The surface this binder covers is built from two stretches of the target. One is an acidic and greasy run near the target's start, where Asp4 and Glu5 sit close in sequence to Val7, Ala8, Leu9 and Val11, with the basic Lys12 just beyond. The other is the strand Leu74, Ala75 and Leu76, which leads into a small loop at Ala77 and Gly78. Leu55, from a separate helix, adds to the greasy part. The target is a bacterial type II secretion system protein E domain-containing protein, and the binder is a nanobody, numbered here sequentially along its chain.

All structures and all changes in binding described here are computed, not measured.

Target sequence: MDIDEFVALSVKHNASDLHLCTGQRPMLRIDGELRGVAEAESVAPAQMATWCEALLTQEQRQQLQQNGQLDLALALAGGIRLRANFFLQNGGLSVALRRIASACPTLAELGTPEIVPAL

Starting nanobody: QVQLQESGGGLVQAGDSLRLSCTTSGSTFRFFTMGWFRQAPGEEREFGASIDPDGSTNYADSVKGRFTISRDNAKNTVYLQMNSLKAEDTAVYYCAAQLWRRGSGASGYTYWGQGTQVTVSS

Modelled complex:
Amino acid sequence: MDIDEFVALSVKHNASDLHLCTGQRPMLRIDGELRGVAEAESVAPAQMATWCEALLTQEQRQQLQQNGQLDLALALAGGIRLRANFFLQNGGLSVALRRIASACPTLAELGTPEIVPAL
Amino acid sequence: QVQLQESGGGLVQAGDSLRLSCTTSGSTFRFFTMGWFRQAPGEEREFGASIDPDGSTNYADSVKGRFTISRDNAKNTVYLQMNSLKAEDTAVYYCAAQLWRRGSGASGYTYWGQGTQVTVSS
């Protein structure tokens, strides 16, 4: 599953946050509860590196490496805006994407569960 | 993974109509902006039309008034209705998808189909 698909799932489920952490399963925060993305594997370091290249410029990647963190705004083509925070930690790179409240798809539009219930 | 498959291309006469379809995989189709591009031999890939998740459409001047883009989110399908076809419309037509706001040109689109040939004879 590409990062774009995880982001689209976060919008579909009206999640407030998407957490992509090296060595962990992708997680969504929905109504205050963290839930795993169904059928998603733990994020491999190579996959995280690919996602960073997809989202960040070379200059931004250099800033992340120098400062250990990077915070930026991103926009979806459909108008939804996200705040992305990248940070380096002992297990590798992590990114948290938080939805900036500008549009909200309804939960009634959700299909079959793609999300593991919160533990 | 987002996967796109075009269909409906073929050989038609000038003045005819043709409807292209593009199916997508997965349950997140309705959150993507979908586009149709075309590429004639020896030319760069050219924007044709796009449709946003909210149904807003955009068209290149060369097809405006003749082509209509639409989407059916229940079927994970985007359509291009092409009317009053001209020899100049002969091209490979590509379905494309983007999630991120990166512009309307081809470089802004992340996912691409294999293309379907449309040939308009005079």

In the starting model, CDR3 does much of the work. Trp100 and Leu99 lie against the greasy residues, Arg101 runs along the strand, and Tyr111 hydrogen-bonds to Asp2 and Asp4. CDR1 covers the helix, with Phe31 against Val11 and Lys12 and Phe32 against Asp4 and Ala8. Each variant below is made from the best design so far and compared with it.

## Variant 1: T33Y

Thr33 sits in CDR1. I'd be very thankful if you could tell me whether the T33Y variant loses or gains affinity relative to the best design so far.

It is predicted to lose a great deal, so the starting design stays in place. Thr33 makes only slight contact with the target's Ala77 and Gly78. With tyrosine there, the model finds no placement it can trust, so there are no new contacts to read. A likely reason is size: a bulky ring may not fit where a small side chain sat.

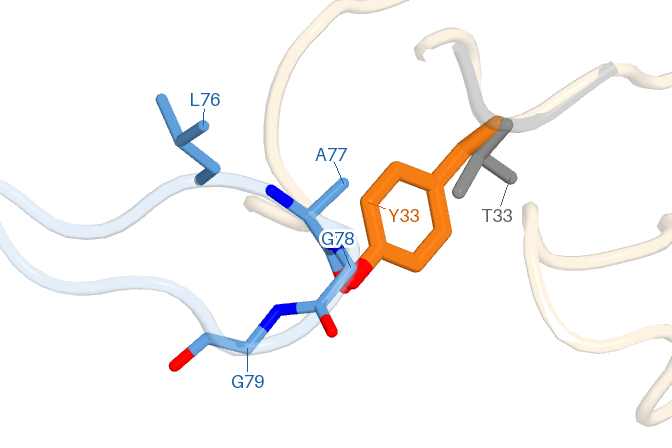
T33Y laid onto the earlier design's pose, with the old side chain gray, the new one orange and the target's Leu76, Ala77, Gly78 and Gly79 blue. In every panel, a dashed line is a polar contact in that particular model; the description keeps to bonds found in a majority of the models.

## Variant 2: L99V

Leu99 is in CDR3. Does the L99V variant still hold onto the target as well as before?

No, the prediction is that it holds on far less well, and the mutation is dropped. Leu99 rests against Asp4, Val7 and Leu76 of the target, and its backbone pairs with that of Ala77. The valine version yields no dependable pose. Valine is also greasy but shorter, so it may fill this spot less completely.

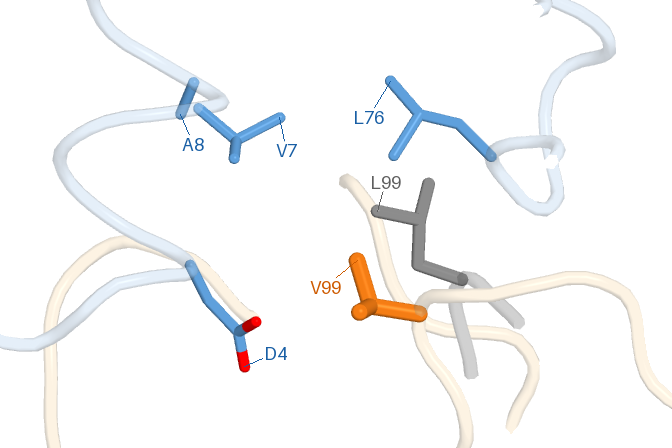
L99V beside the target's Asp4, Val7, Ala8 and Leu76.

## Variant 3: S27T + T33I

Both mutations fall in CDR1. Classify the effect of S27T + T33I on interface affinity: enhancing, neutral, or detrimental?

Detrimental, and strongly so, by prediction; neither mutation is kept. Ser27 hydrogen-bonds to the target's Lys12 and Glu114, while Thr33 only grazes Ala77 and Gly78. The model cannot place the double variant reliably. Threonine keeps serine's hydroxyl, whereas isoleucine removes threonine's, but the two changes arrive together and the blame cannot be divided.

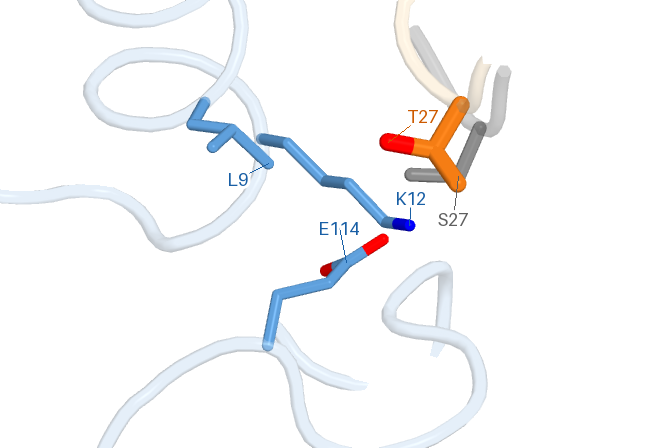
S27T laid onto the earlier design's pose, near the target's Leu9, Lys12 and Glu114.

## Variant 4: R30Y

Arg30 is another CDR1 residue. Does the R30Y variant lose or gain affinity relative to the best design so far?

It loses heavily, according to the prediction, and the starting design still stands. Arg30 lies against the target's Glu109. Tyrosine leaves the model without a convincing pose. Arginine is positively charged and glutamate negatively charged, so giving up that attraction is a plausible part of the cost.

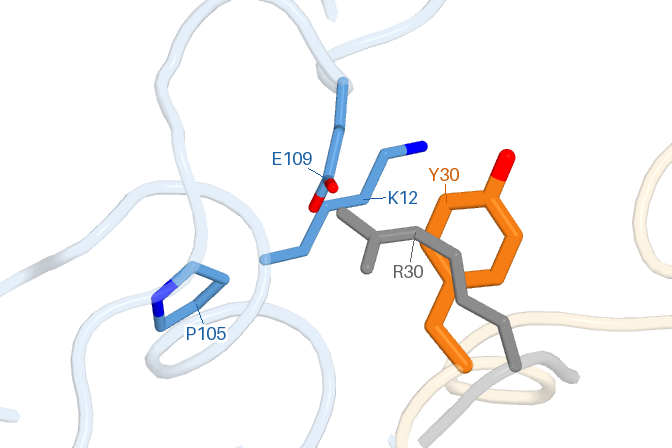
R30Y laid onto the earlier design's pose, near the target's Lys12, Pro105 and Glu109.

## Variant 5: F31Y + W100F

One mutation is in CDR1, the other in CDR3. Does the F31Y + W100F variant still hold onto the target as well as before?

Yes, and it is expected to hold on better, so both mutations are carried forward. Tyr31 keeps Phe31's contacts with Val11 and Lys12 and adds Ala8. Phe100 gives up Trp100's hydrogen bond to Asp4 and its contact with Leu82, yet still covers Asp4, Val7, Leu55, Leu74 and Leu76. Elsewhere, Phe32 loses Ala8 and Tyr111 loses its hydrogen bond to Asp4. Perhaps a smaller aromatic ring suits this greasy patch, but the pair was changed together, so neither mutation can claim the gain.

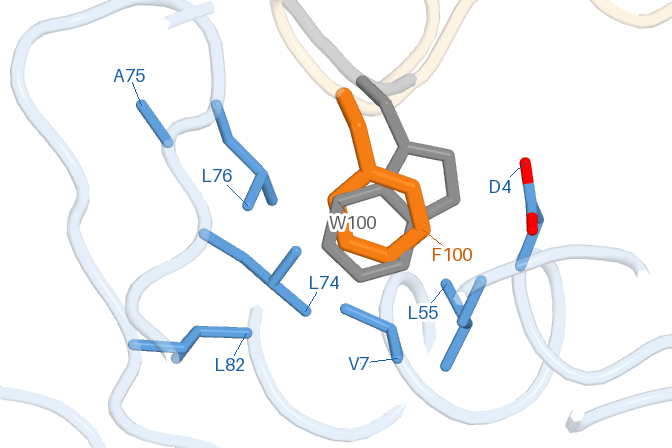
W100F among the target's Asp4, Val7, Leu55, Leu74, Ala75, Leu76 and Leu82.

## Variant 6: Y31F + F100L

The same two positions change again, with phenylalanine returning at 31 and leucine arriving at 100. Is the effect on interface affinity enhancing, neutral, or detrimental?

Detrimental by a wide margin, the prediction says, and the best design so far keeps Tyr31 and Phe100. Those residues cover Ala8, Val11 and Lys12 on one side and the patch from Asp4 to Leu76 on the other. The variant has no trustworthy pose. Leucine lacks phenylalanine's flat ring, which may matter, but this pair alone cannot show which mutation does the harm.

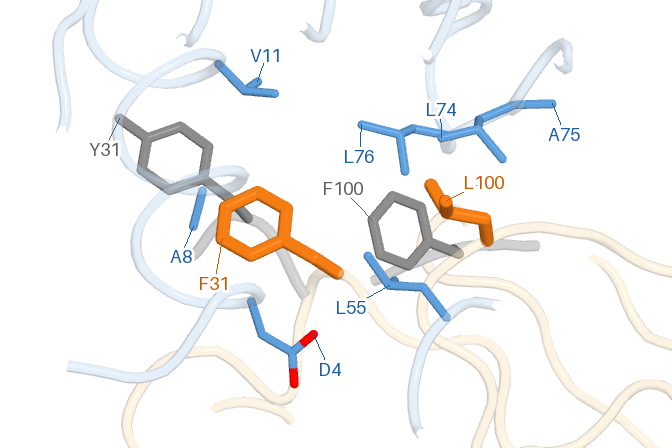
Y31F and F100L near the target's Asp4, Ala8, Val11, Leu55, Leu74, Ala75 and Leu76.

## Variant 7: Y31D + F100L

Now aspartate replaces Tyr31, again alongside leucine at 100. Would this variant lose or gain affinity relative to the best design so far?

A large loss is predicted, and neither mutation is kept. Once more the model gives no pose worth interpreting. Aspartate could in principle attract the target's Lys12, but it is a poor partner for greasy Ala8 and Val11. That is only an inference, since F100L is present too.

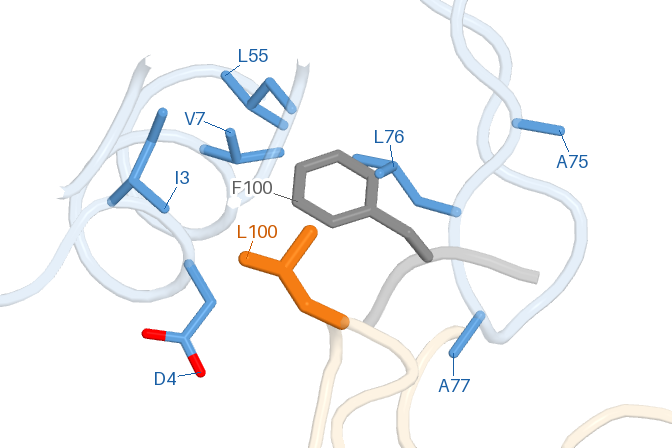
F100L near the target's Ile3, Asp4, Val7, Leu55, Ala75, Leu76 and Ala77.

## Variant 8: Y31W

This time position 31 changes alone. Does the Y31W variant still hold onto the target as well as before?

No, it is predicted to do much worse, and Tyr31 remains. Yet Trp31 touches the same target residues as Tyr31: Ala8, Val11 and Lys12. The contacts therefore do not explain the drop. Tryptophan's extra bulk may be a strain here, though nothing in the contact pattern proves it.

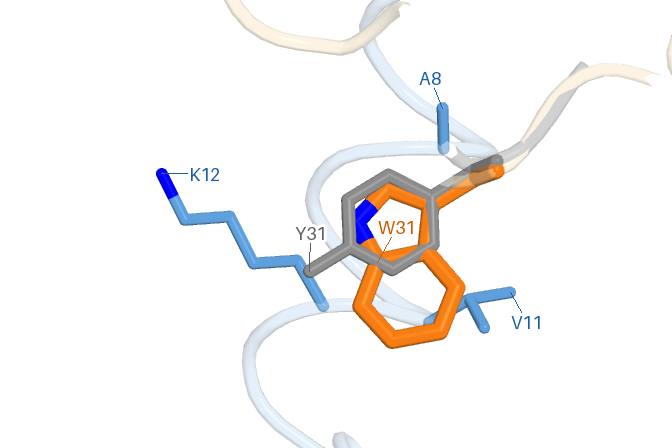
Y31W beside the target's Ala8, Val11 and Lys12.

## Variant 9: L99F + Y111F

Both mutations are in CDR3. Classify the effect of L99F + Y111F on interface affinity: enhancing, neutral, or detrimental?

Strongly detrimental, as modelled, so the best design so far is unchanged. Phe99 keeps Asp4, Val7 and Leu76 but loses Ala8. Phe111 loses Tyr111's hydrogen bond to Asp2 and most of its contact with Asp4. New contacts appear, including a hydrogen bond from Thr28 to Asp4, but they do not make up the difference. Phenylalanine has no hydroxyl to offer the acidic residues, a likely part of the loss, though the two mutations are not separated.

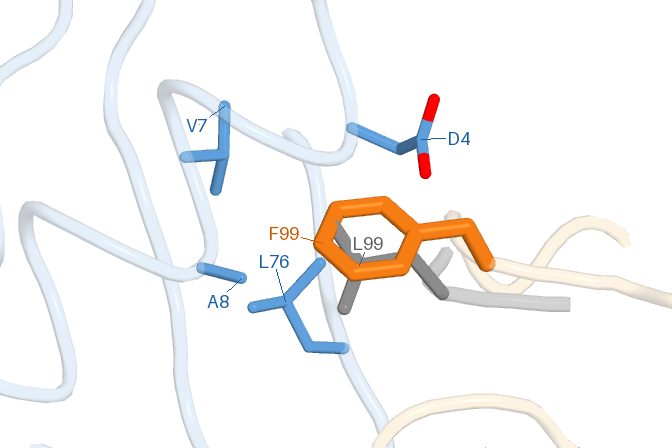
L99F beside the target's Asp4, Val7, Ala8 and Leu76.

## Variant 10: F100L

Here leucine at position 100 is tried by itself. I'd be grateful to know: does the F100L variant lose or gain affinity relative to the best design so far?

It is predicted to lose a lot, and Phe100 stays. Leu100 touches only Leu74 and Leu76, giving up Asp4, Val7 and Leu55, and Arg101 loses Ala77. The smaller, ringless side chain probably covers too little of the patch. This also shows that F100L alone is enough for a large predicted loss, so the two earlier pairs containing it say little about position 31.

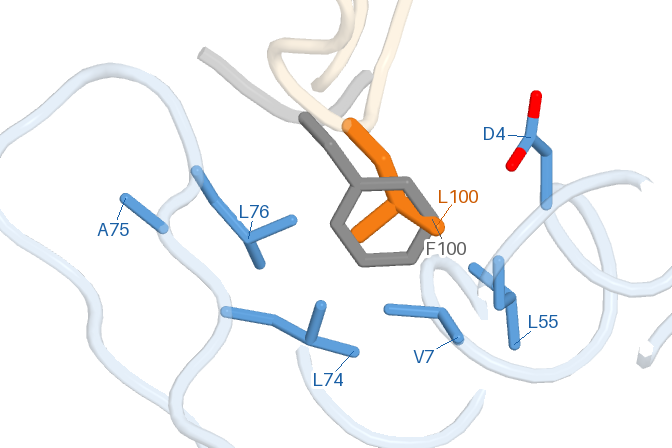
F100L among the target's Asp4, Val7, Leu55, Leu74, Ala75 and Leu76.

## Variant 11: T33R

Position 33 returns, now with arginine. Does the T33R variant still hold onto the target as well as before?

Yes, and the prediction is that it holds on better, so T33R joins the best design so far. Thr33 hardly meets Ala77, while Arg33 rests firmly against it. Nearby, Pro53 gains Gly78 and Leu99 regains its backbone pairing with Ala77, although Tyr31 loses Ala8 and Arg101 loses Leu76 and Ala77. Arginine's long, flexible chain may reach the loop where threonine falls short. Size alone is not the answer, since T33Y fares badly.

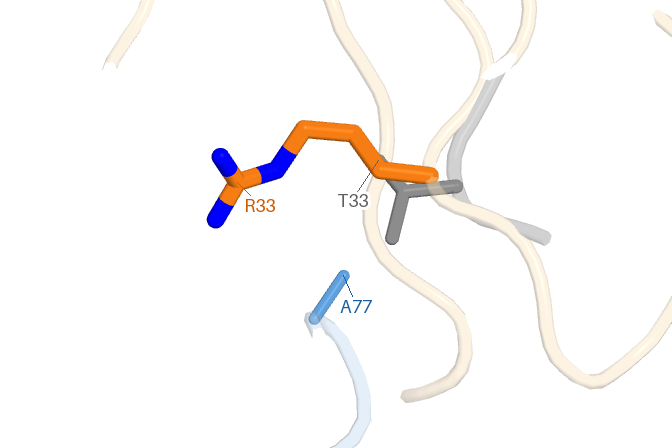
T33R beside the target's Ala77.

## Variant 12: R101T

Arg101 lies in CDR3, along the target's strand. Is R101T enhancing, neutral, or detrimental to interface affinity?

Detrimental, by prediction, and Arg101 is retained. The puzzle is that Thr101 keeps the recorded contacts: backbone pairing with Ala75, packing on Ala75, and a side-chain hydrogen bond to the backbone of Leu76. The visible losses are elsewhere, in Val2's backbone hydrogen bond to Glu5 and Arg33's contact with Ala77. These contacts do not fully account for the result.

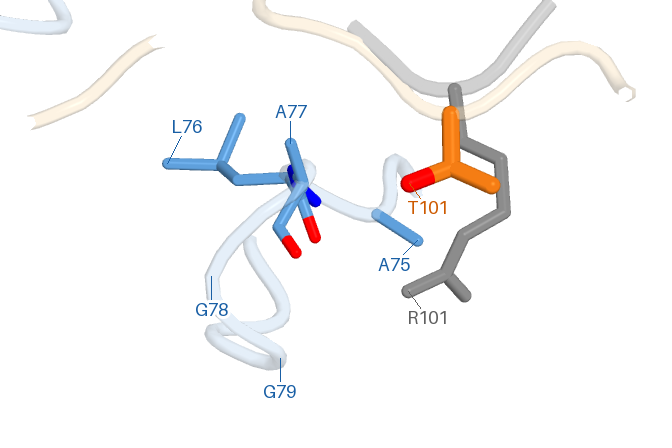
R101T near the target's Ala75, Leu76, Ala77, Gly78 and Gly79.

## Variant 13: T28F

Thr28 is in CDR1. Does the T28F variant lose or gain affinity relative to the best design so far?

Neither: the predicted affinity is about the same, and the mutation is not carried forward. Phe28 keeps Ala8 and Leu9 and adds Met1 and Glu5, as its larger size would allow. Tyr111 also gains a hydrogen bond to Asp4. Against that, Ser27 loses its hydrogen bond to Lys12, Val2 loses its backbone bond to Glu5, and Arg33 loses Ala77. Gains and losses may simply offset each other.

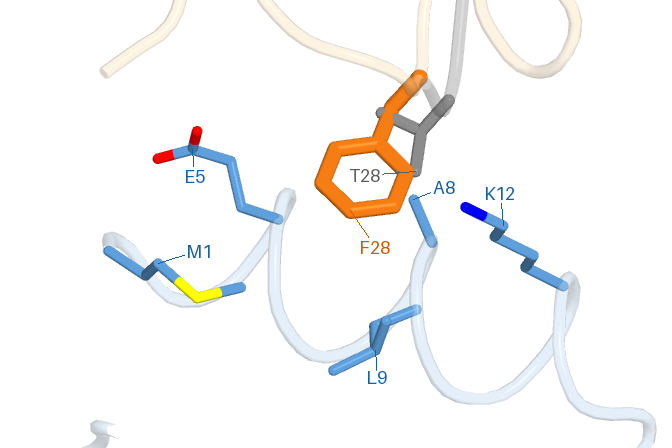
T28F near the target's Met1, Glu5, Ala8, Leu9 and Lys12.

## Variant 14: Y31L

Leucine now takes the place of Tyr31. Does the Y31L variant still hold onto the target as well as before?

No, it is expected to hold on less well, and Tyr31 stays. Leu31 touches Ala8 and Val11 but loses Lys12, and Arg33 again loses Ala77. Leucine has neither tyrosine's ring nor its polar hydroxyl, so it may suit the neighborhood of Lys12 less well. Keeping Lys12 is not sufficient, though, because Trp31 does so and is still predicted to be poor.

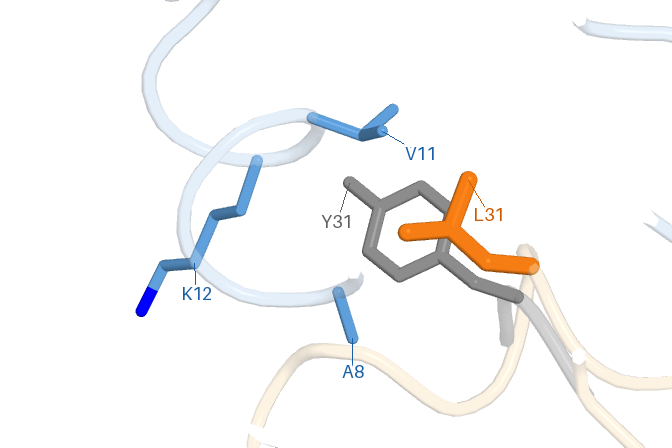
Y31L beside the target's Ala8, Val11 and Lys12.

## Variant 15: Y111R

Tyr111 sits near the end of CDR3, facing acidic residues. Classify the effect of Y111R on interface affinity: enhancing, neutral, or detrimental?

Enhancing, the prediction says, and Y111R is carried forward. Tyr111 hydrogen-bonds to Asp2 and lies against Asp2 and Asp4. Arg111 trades these for a salt bridge with Asp4, while Thr28 gains a hydrogen bond to Glu5 and Val2 loses its contacts there. Opposite charges attract, which probably favors arginine at this acidic spot.

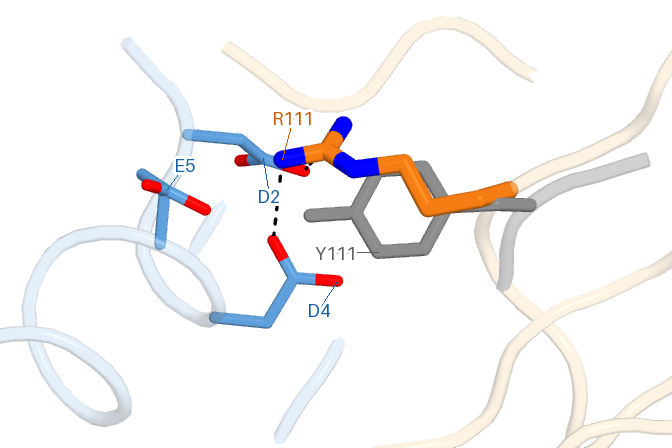
Y111R near the target's Asp2, Asp4 and Glu5.

## The final design

The last variant is also the best overall. It carries F31Y, T33R, W100F and Y111R, and is predicted to bind far better than the starting nanobody.

Final nanobody: QVQLQESGGGLVQAGDSLRLSCTTSGSTFRYFRMGWFRQAPGEEREFGASIDPDGSTNYADSVKGRFTISRDNAKNTVYLQMNSLKAEDTAVYYCAAQLFRRGSGASGYTRWGQGTQVTVSS

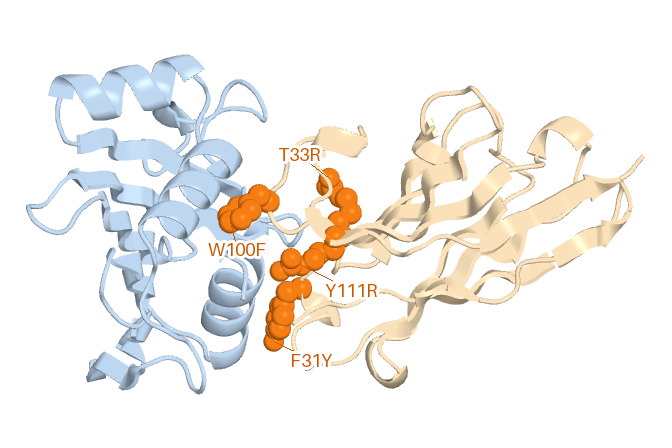
The whole final complex, with the target pale blue, the binder pale orange and the side chains that differ from the start shown as orange spheres.

## What this target wants from a binder

The predictions favor a greasy center with charge placed around it. At position 100, an aromatic side chain covers Val7, Leu55, Leu74 and Leu76; leucine is too little. Phenylalanine replaces tryptophan in a better design, but only together with F31Y. At 99, leucine is the safe choice: valine fares badly alone, and phenylalanine does so alongside Y111F.

At 31, tyrosine beside Val11 and Lys12 is favored over tryptophan and leucine. Its advantage over phenylalanine is never tested alone.

At 111, arginine suits Asp4, and losing polarity there looks risky. At 33, arginine reaches Ala77, whereas tyrosine is best avoided and isoleucine is doubtful, having been tried only with S27T. Arg101 is worth keeping along the strand, even though its contacts do not fully say why. Arg30 is too, although it has no listed contact in the final model. Position 28 is more forgiving: threonine and phenylalanine come out about equal.